Q: What is the target, and where is the site?

A: It is a ParB/sulfiredoxin domain-containing protein from Zooshikella, possibly a single domain of it. The site spans helices, a strand and nearby loops, mixing a hydrophobic patch with many charged side chains.

Q: The starting point is a 75-residue minibinder, with these sequences.

Target: MSNDYGYDIKLINVNKIIATEHHCKEHAYKLSQIIKVESVWTDPLIIEKNKFFVMDGHHRLAAAQLLGFSYIPCILLEYSDTRLSVSSWRSEFEITESLINQYVQKQALLPYKTTRHTLNPKPKKIKITINELTQNESTCSYAF

Binder: MAKLSESTRELIRLYVHDEDNPVRGLEAAIEILKRRGIEVSFEDIKEVFREADYDDDYYEEDKKEFSEVIARVQQ

The predicted pose of the binder on its target:
């Protein structure tokens, strides 16, 4: 399998993904309704490769939970990946992997819209049906 | 200028604010709109972002990419 940028995209069990920030419930609800109507998932979450911390996609995670999905498409990255840029929306936070780990260990969440995780190059959109995401089967892996 | 329905405007705002990269958010929204047969102009997007309190500084930085995305997706 070849992909243009080498991003590792997999279907990940929703219950293994760890939120790291608060989210807007109204946003998540509205997003879930659009996903239901469109019946496809196009934008994978960005999550940390080993512990599955959400880097980007907190509202998509919440939307998937509202819809009762078993799986979510995710890009798996290490914080050392040179394609990943990490910054803060808030001046009072210096965002590091260590800070994020501290919050997770304490079972605490960062404030809404604190971290900014972006990828360069931008990953391609995907097209996965929501039926594929609602199954309770064992892990489904994609080879890219 | 604004030929877009309220539901279309809400969809664009939602997706642009969903990702940390607003250009990817816009791309996702326009792909959906294309499947619905709805074309958008750069001026439509500019007005929607203003309504959403999108930071004008970020908008100006992304302006070229927004135009390129609109052109590419809607061809």
């Amino acid at each position: 399998m070849s992909n243009d940028y080498g991003y590792d995209i997999k279907l990940i069990n929703v219950n293994k993904i760890i939120a790291t920030e608060h989210h807007c419930k109204e946003h998540a609800y509205k997003l879930s309704q659009i996903i239901k109507v469109e019946s496809v998932w196009t934008d994978p979450l960005i999550i940390e490769k080993n512990k599955f911390f959400v880097m980007d996609g907190h509202h998509r995670l919440a939307a998937a939970q509202l819809l009762g999905f078993s799986y979510i498409p995710c890009i798996l990255l290490e914080y050392s990946d040179t394609r990943l840029s990490v910054s803060s929306w808030r001046s009072e936070f210096e965002i590091t992997e260590s800070l994020i780990n501290q919050y997770v260990q304490k079972q605490a969440l960062l404030p809404y819209k604190t971290t900014r995780h972006t990828l360069n190059p931008k990953p391609k959109k995907i097209k996965i049906t929501i039926n594929e995401l609602t199954q309770n089967e064992s892990t489904c892996s994609y080879a890219f | 200028m604004a030929k877009l329905s309220e539901s279309t405007r809400e969809l664009i705002r939602l997706y642009v604010h969903d990702e940390d990269n607003p250009v990817r958010g816009l791309e996702a929204a326009i792909e959906i709109l294309k499947r619905r047969g709805i074309e958008v102009s750069f001026e439509d997007i500019k007005e929607v972002f203003r309504e959403a309190d999108y930071d004008d500084d970020y908008y100006e930085e992304d302006k070229k990419e927004f135009s390129e995305v609109i052109a590419r997706v809607q061809q």

How are its variants judged?

A: Each is compared with the working design, the best so far. All structures and binding changes are computed predictions, not measurements.

Q: Binder Asp20 lies in a loop, against target Asp56 and Arg116, hydrogen bonding to both through backbone atoms and to the backbone of His117. What does Asp20Asn do?

A: It is predicted to impair binding and is set aside. Asparagine keeps those contacts and removes the like-charge pairing with Asp56, so contacts don't explain the loss. Perhaps a negative charge is useful near Arg116.

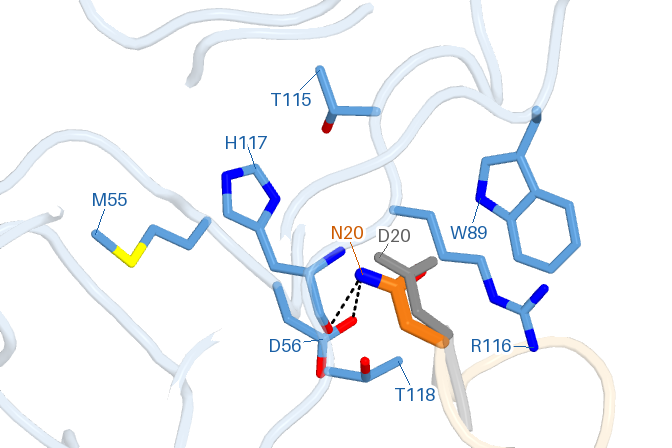
Asp20Asn near target Asp56, Arg116 and His117, with the old side chain gray, the new one orange and target residues blue. These views use one predicted model apiece and draw its polar contacts as dashes; the description keeps to bonds found in a majority of the models.

Q: In helix 1, binder Leu11 rests on target Ile34. In helix 2, Arg24 forms a salt bridge with target Asp43 and contacts Lys122, Pro123 and Lys125. What about Leu11Val with Arg24Asn?

A: This is expected to be a far weaker binder, and is dropped. No reliable bound arrangement emerges. Both side chains shorten and may lose their reach, but neither can be singled out.

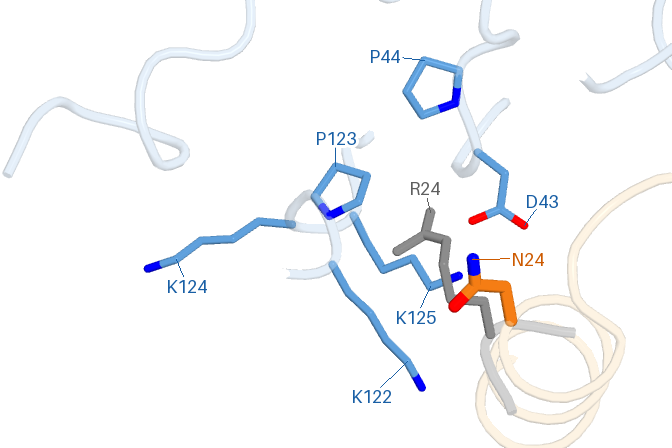
Arg24Asn with target Asp43, Lys122, Pro123 and Lys125.

Q: The binder's loop residue Glu19 pairs with target Arg60 while sitting close to Asp43 and Asp56. How does Glu19His fare?

A: Computed binding goes up, and this becomes the working design. Histidine still lies against Asp43 and Arg60. Relieving repulsion from two aspartates probably outweighs the lost salt bridge. Binder Asp18 also gains a backbone hydrogen bond with Arg60, while Asn21 loses touch with Lys122.

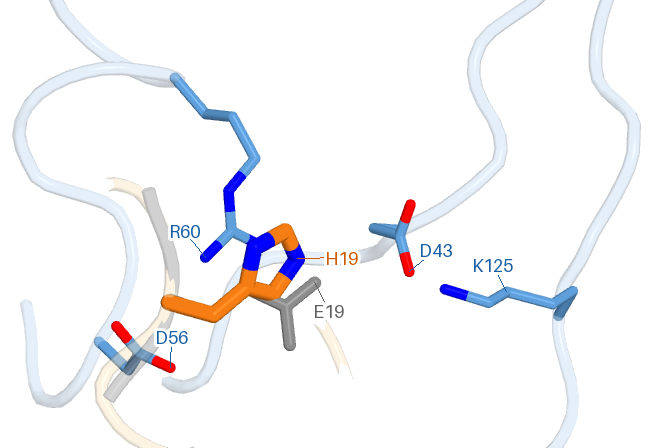
Glu19His among target Asp43, Asp56 and Arg60.

Q: Loop residue Asn21 now touches target Thr118. Binder Arg24 still pairs with Asp43, but its positive charge is near target Lys125. What follows from Asn21Asp with Arg24Gln?

A: The pair outperforms in silico, and both are carried forward. Asp21 keeps Thr118 and adds a salt bridge with target Lys122. Gln24 gives up Asp43 but retains Lys122 and a backbone hydrogen bond with Lys125, while binder His19 now hydrogen bonds to Asp43. A more negative surface plausibly suits these lysines, though the credit cannot be divided.

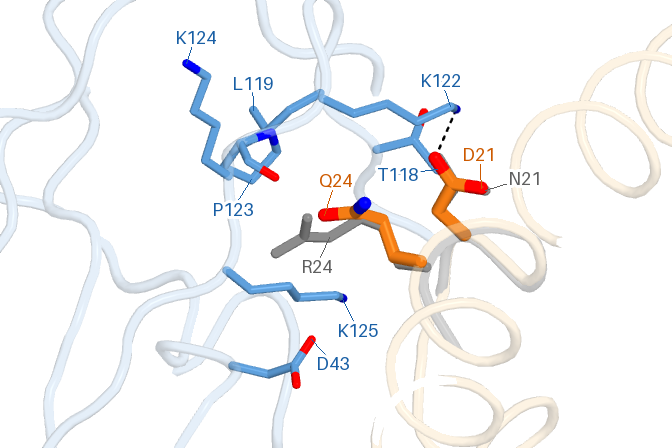
Asn21Asp and Arg24Gln beside target Asp43, Thr118, Lys122 and Lys125.

Q: Binder Tyr58, in helix 4, initially touched target Trp89 and Arg116 but has no persistent contact in the working design. And Tyr58Glu?

A: It is predicted to improve binding and joins the working design. Glutamate forms a salt bridge with Arg116, apparently putting an idle position to use.

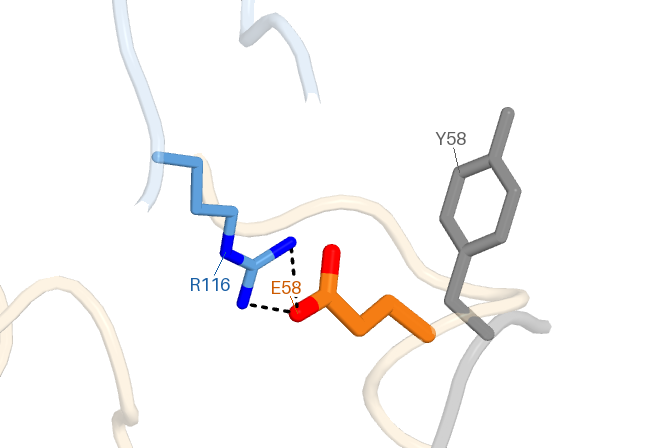
Tyr58Glu with target Arg116.

Q: Binder Asp20 still sits against target Asp56, Arg116 and His117. What happens with Asp20Tyr?

A: Computed binding goes down sharply, so aspartate stays. The ring touches target Ile46, Asp56, His117 and Thr118, but the hydrogen bond to the His117 backbone disappears, as does binder Val23's contact with Lys122. Like asparagine, tyrosine lacks the charge, and its bulk may disturb the loop too.

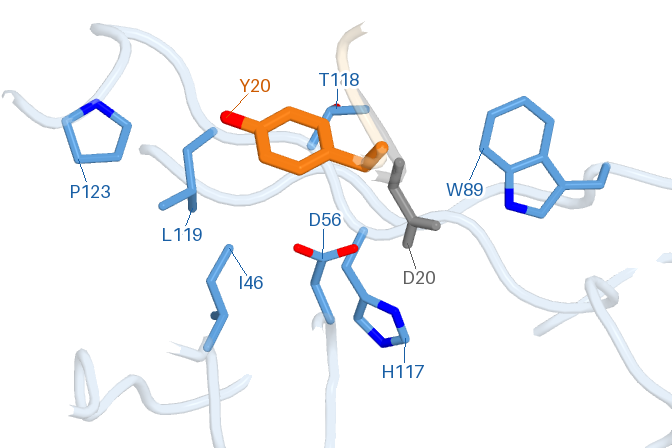
Asp20Tyr near target Ile46, Asp56, His117 and Thr118.

Q: Binder Glu10, in helix 1, began paired with target Lys30 but no longer holds a steady contact. What about Glu10Asp?

A: It is expected to hurt and is not kept. Aspartate finds no partner either, leaving the result unexplained by contacts, although it generally favors helices less than glutamate does.

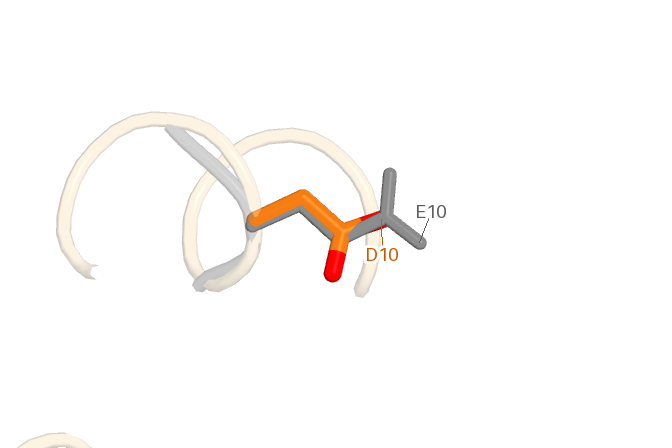
Glu10Asp, with no target residue near enough to draw.

Q: In helix 2, binder Arg35 forms a salt bridge with target Glu38. What does Arg35Glu do?

A: Computed binding is essentially unchanged, and the working design stands. Like charges now face each other, so this bridge seems to matter little, perhaps because binder Arg36 also pairs with Glu38.

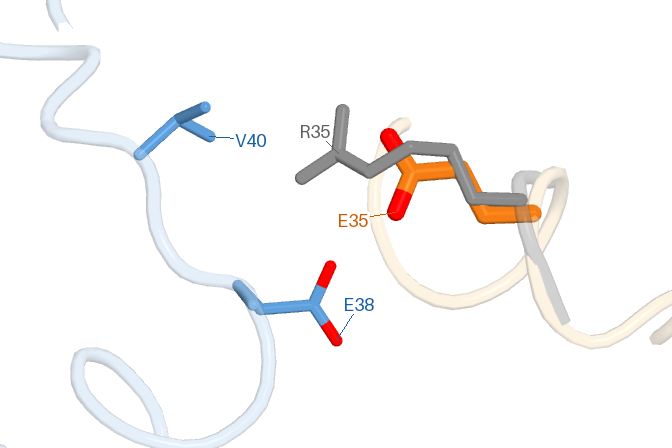
Arg35Glu near target Glu38 and Val40.

Q: Binder Leu11 contacts target Ile34, while Arg13, on the same helix, has no regular partner. How do Leu11Ile and Arg13Glu fare together?

A: They underperform in silico and are discarded. Ile11 only grazes Ile34, and Glu13 finds no partner. Binder His17, Asp18 and Asp21 lose, respectively, a hydrogen bond to target Lys113, a backbone hydrogen bond with Arg60 and packing on Lys122. The helix may sit differently, through either substitution.

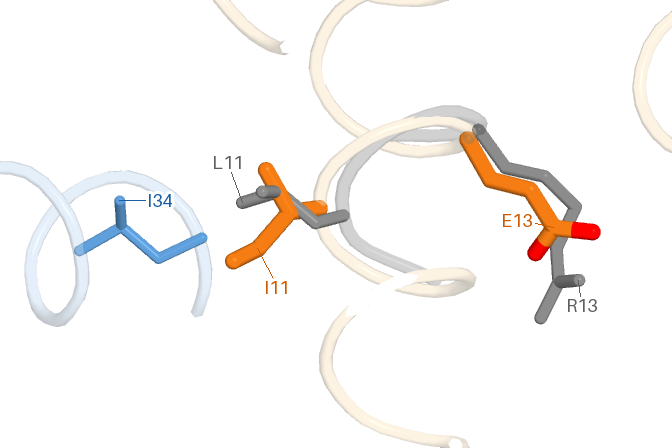
Leu11Ile and Arg13Glu, with target Ile34.

Q: Binder Val16, in helix 1, makes no lasting target contact. And Val16Leu?

A: It performs about the same in silico, and valine remains. Leucine makes no steady contact either. Binder Leu14, His17 and His19 lose interactions with target Leu31, Lys113 and Asp43, respectively, at no evident cost.

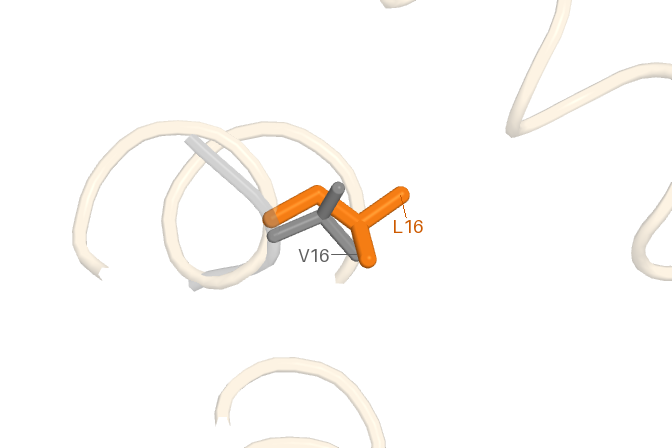
Val16Leu, with no target residue close enough to show.

Q: Binder Pro22, at the start of helix 2, just brushes target Arg116. What about Pro22Leu?

A: This is expected to be a weaker binder, so proline stays. Leucine reaches target Trp89, but proline's rigidity may be worth more for shaping the adjoining loop.

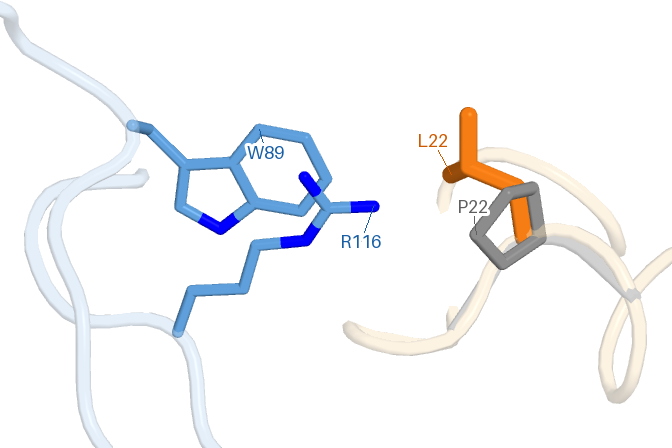
Pro22Leu beside target Trp89 and Arg116.

Q: Binder Asp53 is in a loop, without a stable target contact. Does Asp53Gly matter?

A: Predicted binding holds level, and the substitution is not adopted. Glycine has no partner either, consistent with a position outside the interface.

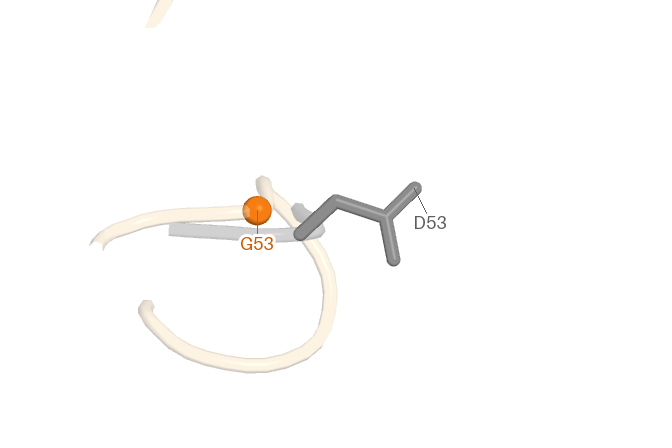
Asp53Gly, with no target residue within drawing distance.

Q: In helix 2, binder Ala28 lightly touches target Asp43 and Lys125, and Ile32 rests on Glu38. What comes of Ala28Ser with Ile32Val?

A: They are expected neither to help nor to hurt, and are left out. Serine hydrogen bonds to Asp43 and Lys125, valine keeps Glu38, and binder Glu10 regains target Lys30. The new polar bonds may merely replace bonds to water, or the substitutions may offset each other.

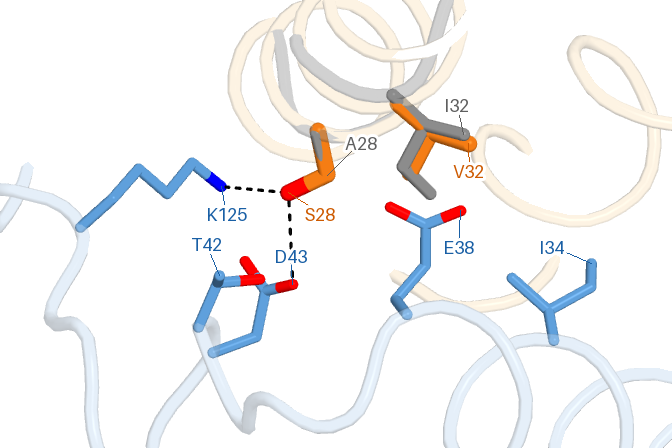
Ala28Ser and Ile32Val near target Glu38, Asp43 and Lys125.

Q: Binder Arg13 has no steady target partner. What does Arg13Glu do alone?

A: It is predicted to impair binding, so arginine is retained. Glutamate also lacks a partner, and direct contacts offer no explanation. This substitution could account for the earlier loss alongside Leu11Ile, leaving isoleucine's own effect uncertain.

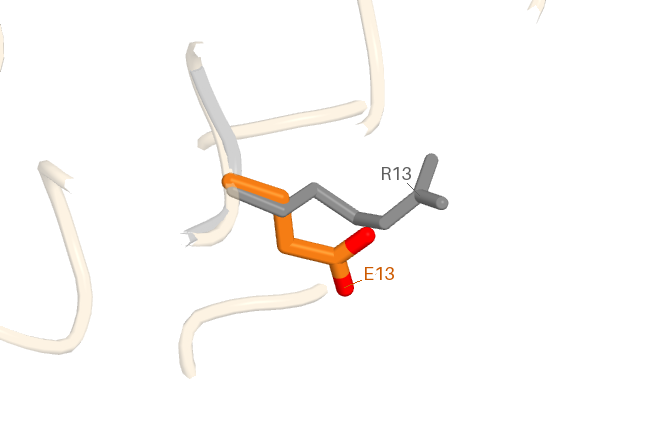
Arg13Glu, with no target residue near enough to appear.

Q: Binder Ala28 makes only glancing contact with target Asp43 and Lys125. What about Ala28Leu?

A: Computed binding goes down, and alanine stays. Leucine lies against target Thr42 instead. A large hydrophobic group probably fits poorly in this charged spot, where small serine appears tolerated.

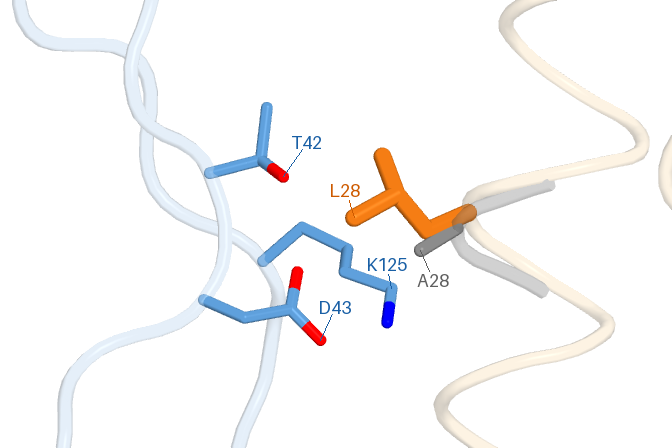
Ala28Leu with target Thr42, Asp43 and Lys125.

Q: Binder Tyr15, in helix 1, covers target Leu31 and Ile34. His19 touches target Arg60 and hydrogen bonds to Asp43. How does Tyr15Leu with His19Tyr fare?

A: It underperforms badly in silico and is not taken up. Leu15 loses Ile34 and scarcely reaches Leu31. Tyr19 keeps histidine's contacts, though binder Asp18 loses its backbone hydrogen bond with Arg60. Uncovering the hydrophobic patch is a plausible cause, but neither substitution is isolated.

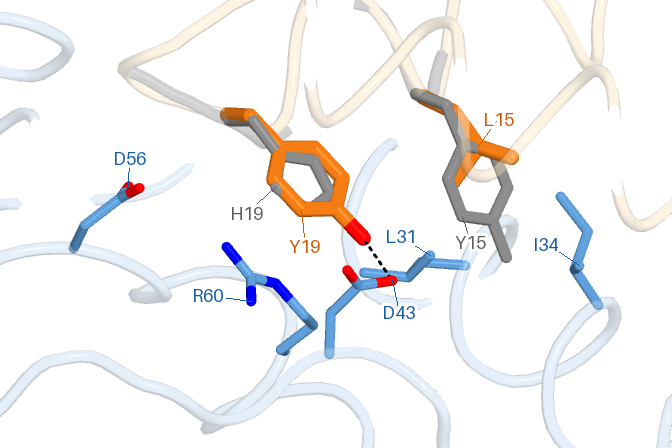
Tyr15Leu and His19Tyr among target Leu31, Ile34, Asp43 and Arg60.

Q: Which design comes out best overall?

A: The one carrying Glu19His, Asn21Asp, Arg24Gln and Tyr58Glu. It is expected to be a far stronger binder than the start, with a confidently modelled interface.

Final binder: MAKLSESTRELIRLYVHDHDDPVQGLEAAIEILKRRGIEVSFEDIKEVFREADYDDDEYEEDKKEFSEVIARVQQ

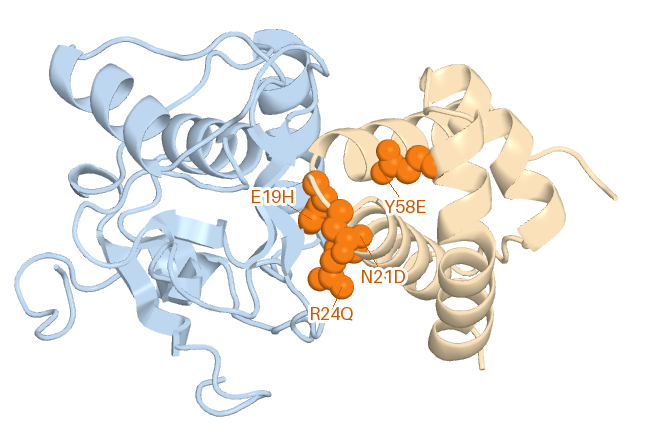
The whole final complex, with the target pale blue, the binder pale orange and side chains that differ from the start as orange spheres.

Q: What does this target want from a binder?

A: The predictions favor keeping binder Leu11, Leu14 and Tyr15 as large nonpolar or aromatic cover for the target helix bearing Leu31 and Ile34, though none is tested alone. In and around the following loop, they favor Asp18 against target His27 and Arg60, histidine rather than glutamate at 19 near Asp43 and Asp56, and aspartate at 20 beside Arg116.

The target's basic residues appear to prefer acidic or neutral polar partners: Asp21 and Glu65 for Lys122, Gln24 for Lys125, and Glu58 for Arg116.

On the binder, the predictions argue against bulk at 20 or 28, leucine in place of Pro22, aspartate at 10 and glutamate at 13, while positions 16, 35 and 53 tolerate the substitutions tried. Extra contacts alone do not ensure better predicted binding, and matching the local charge seems the better guide.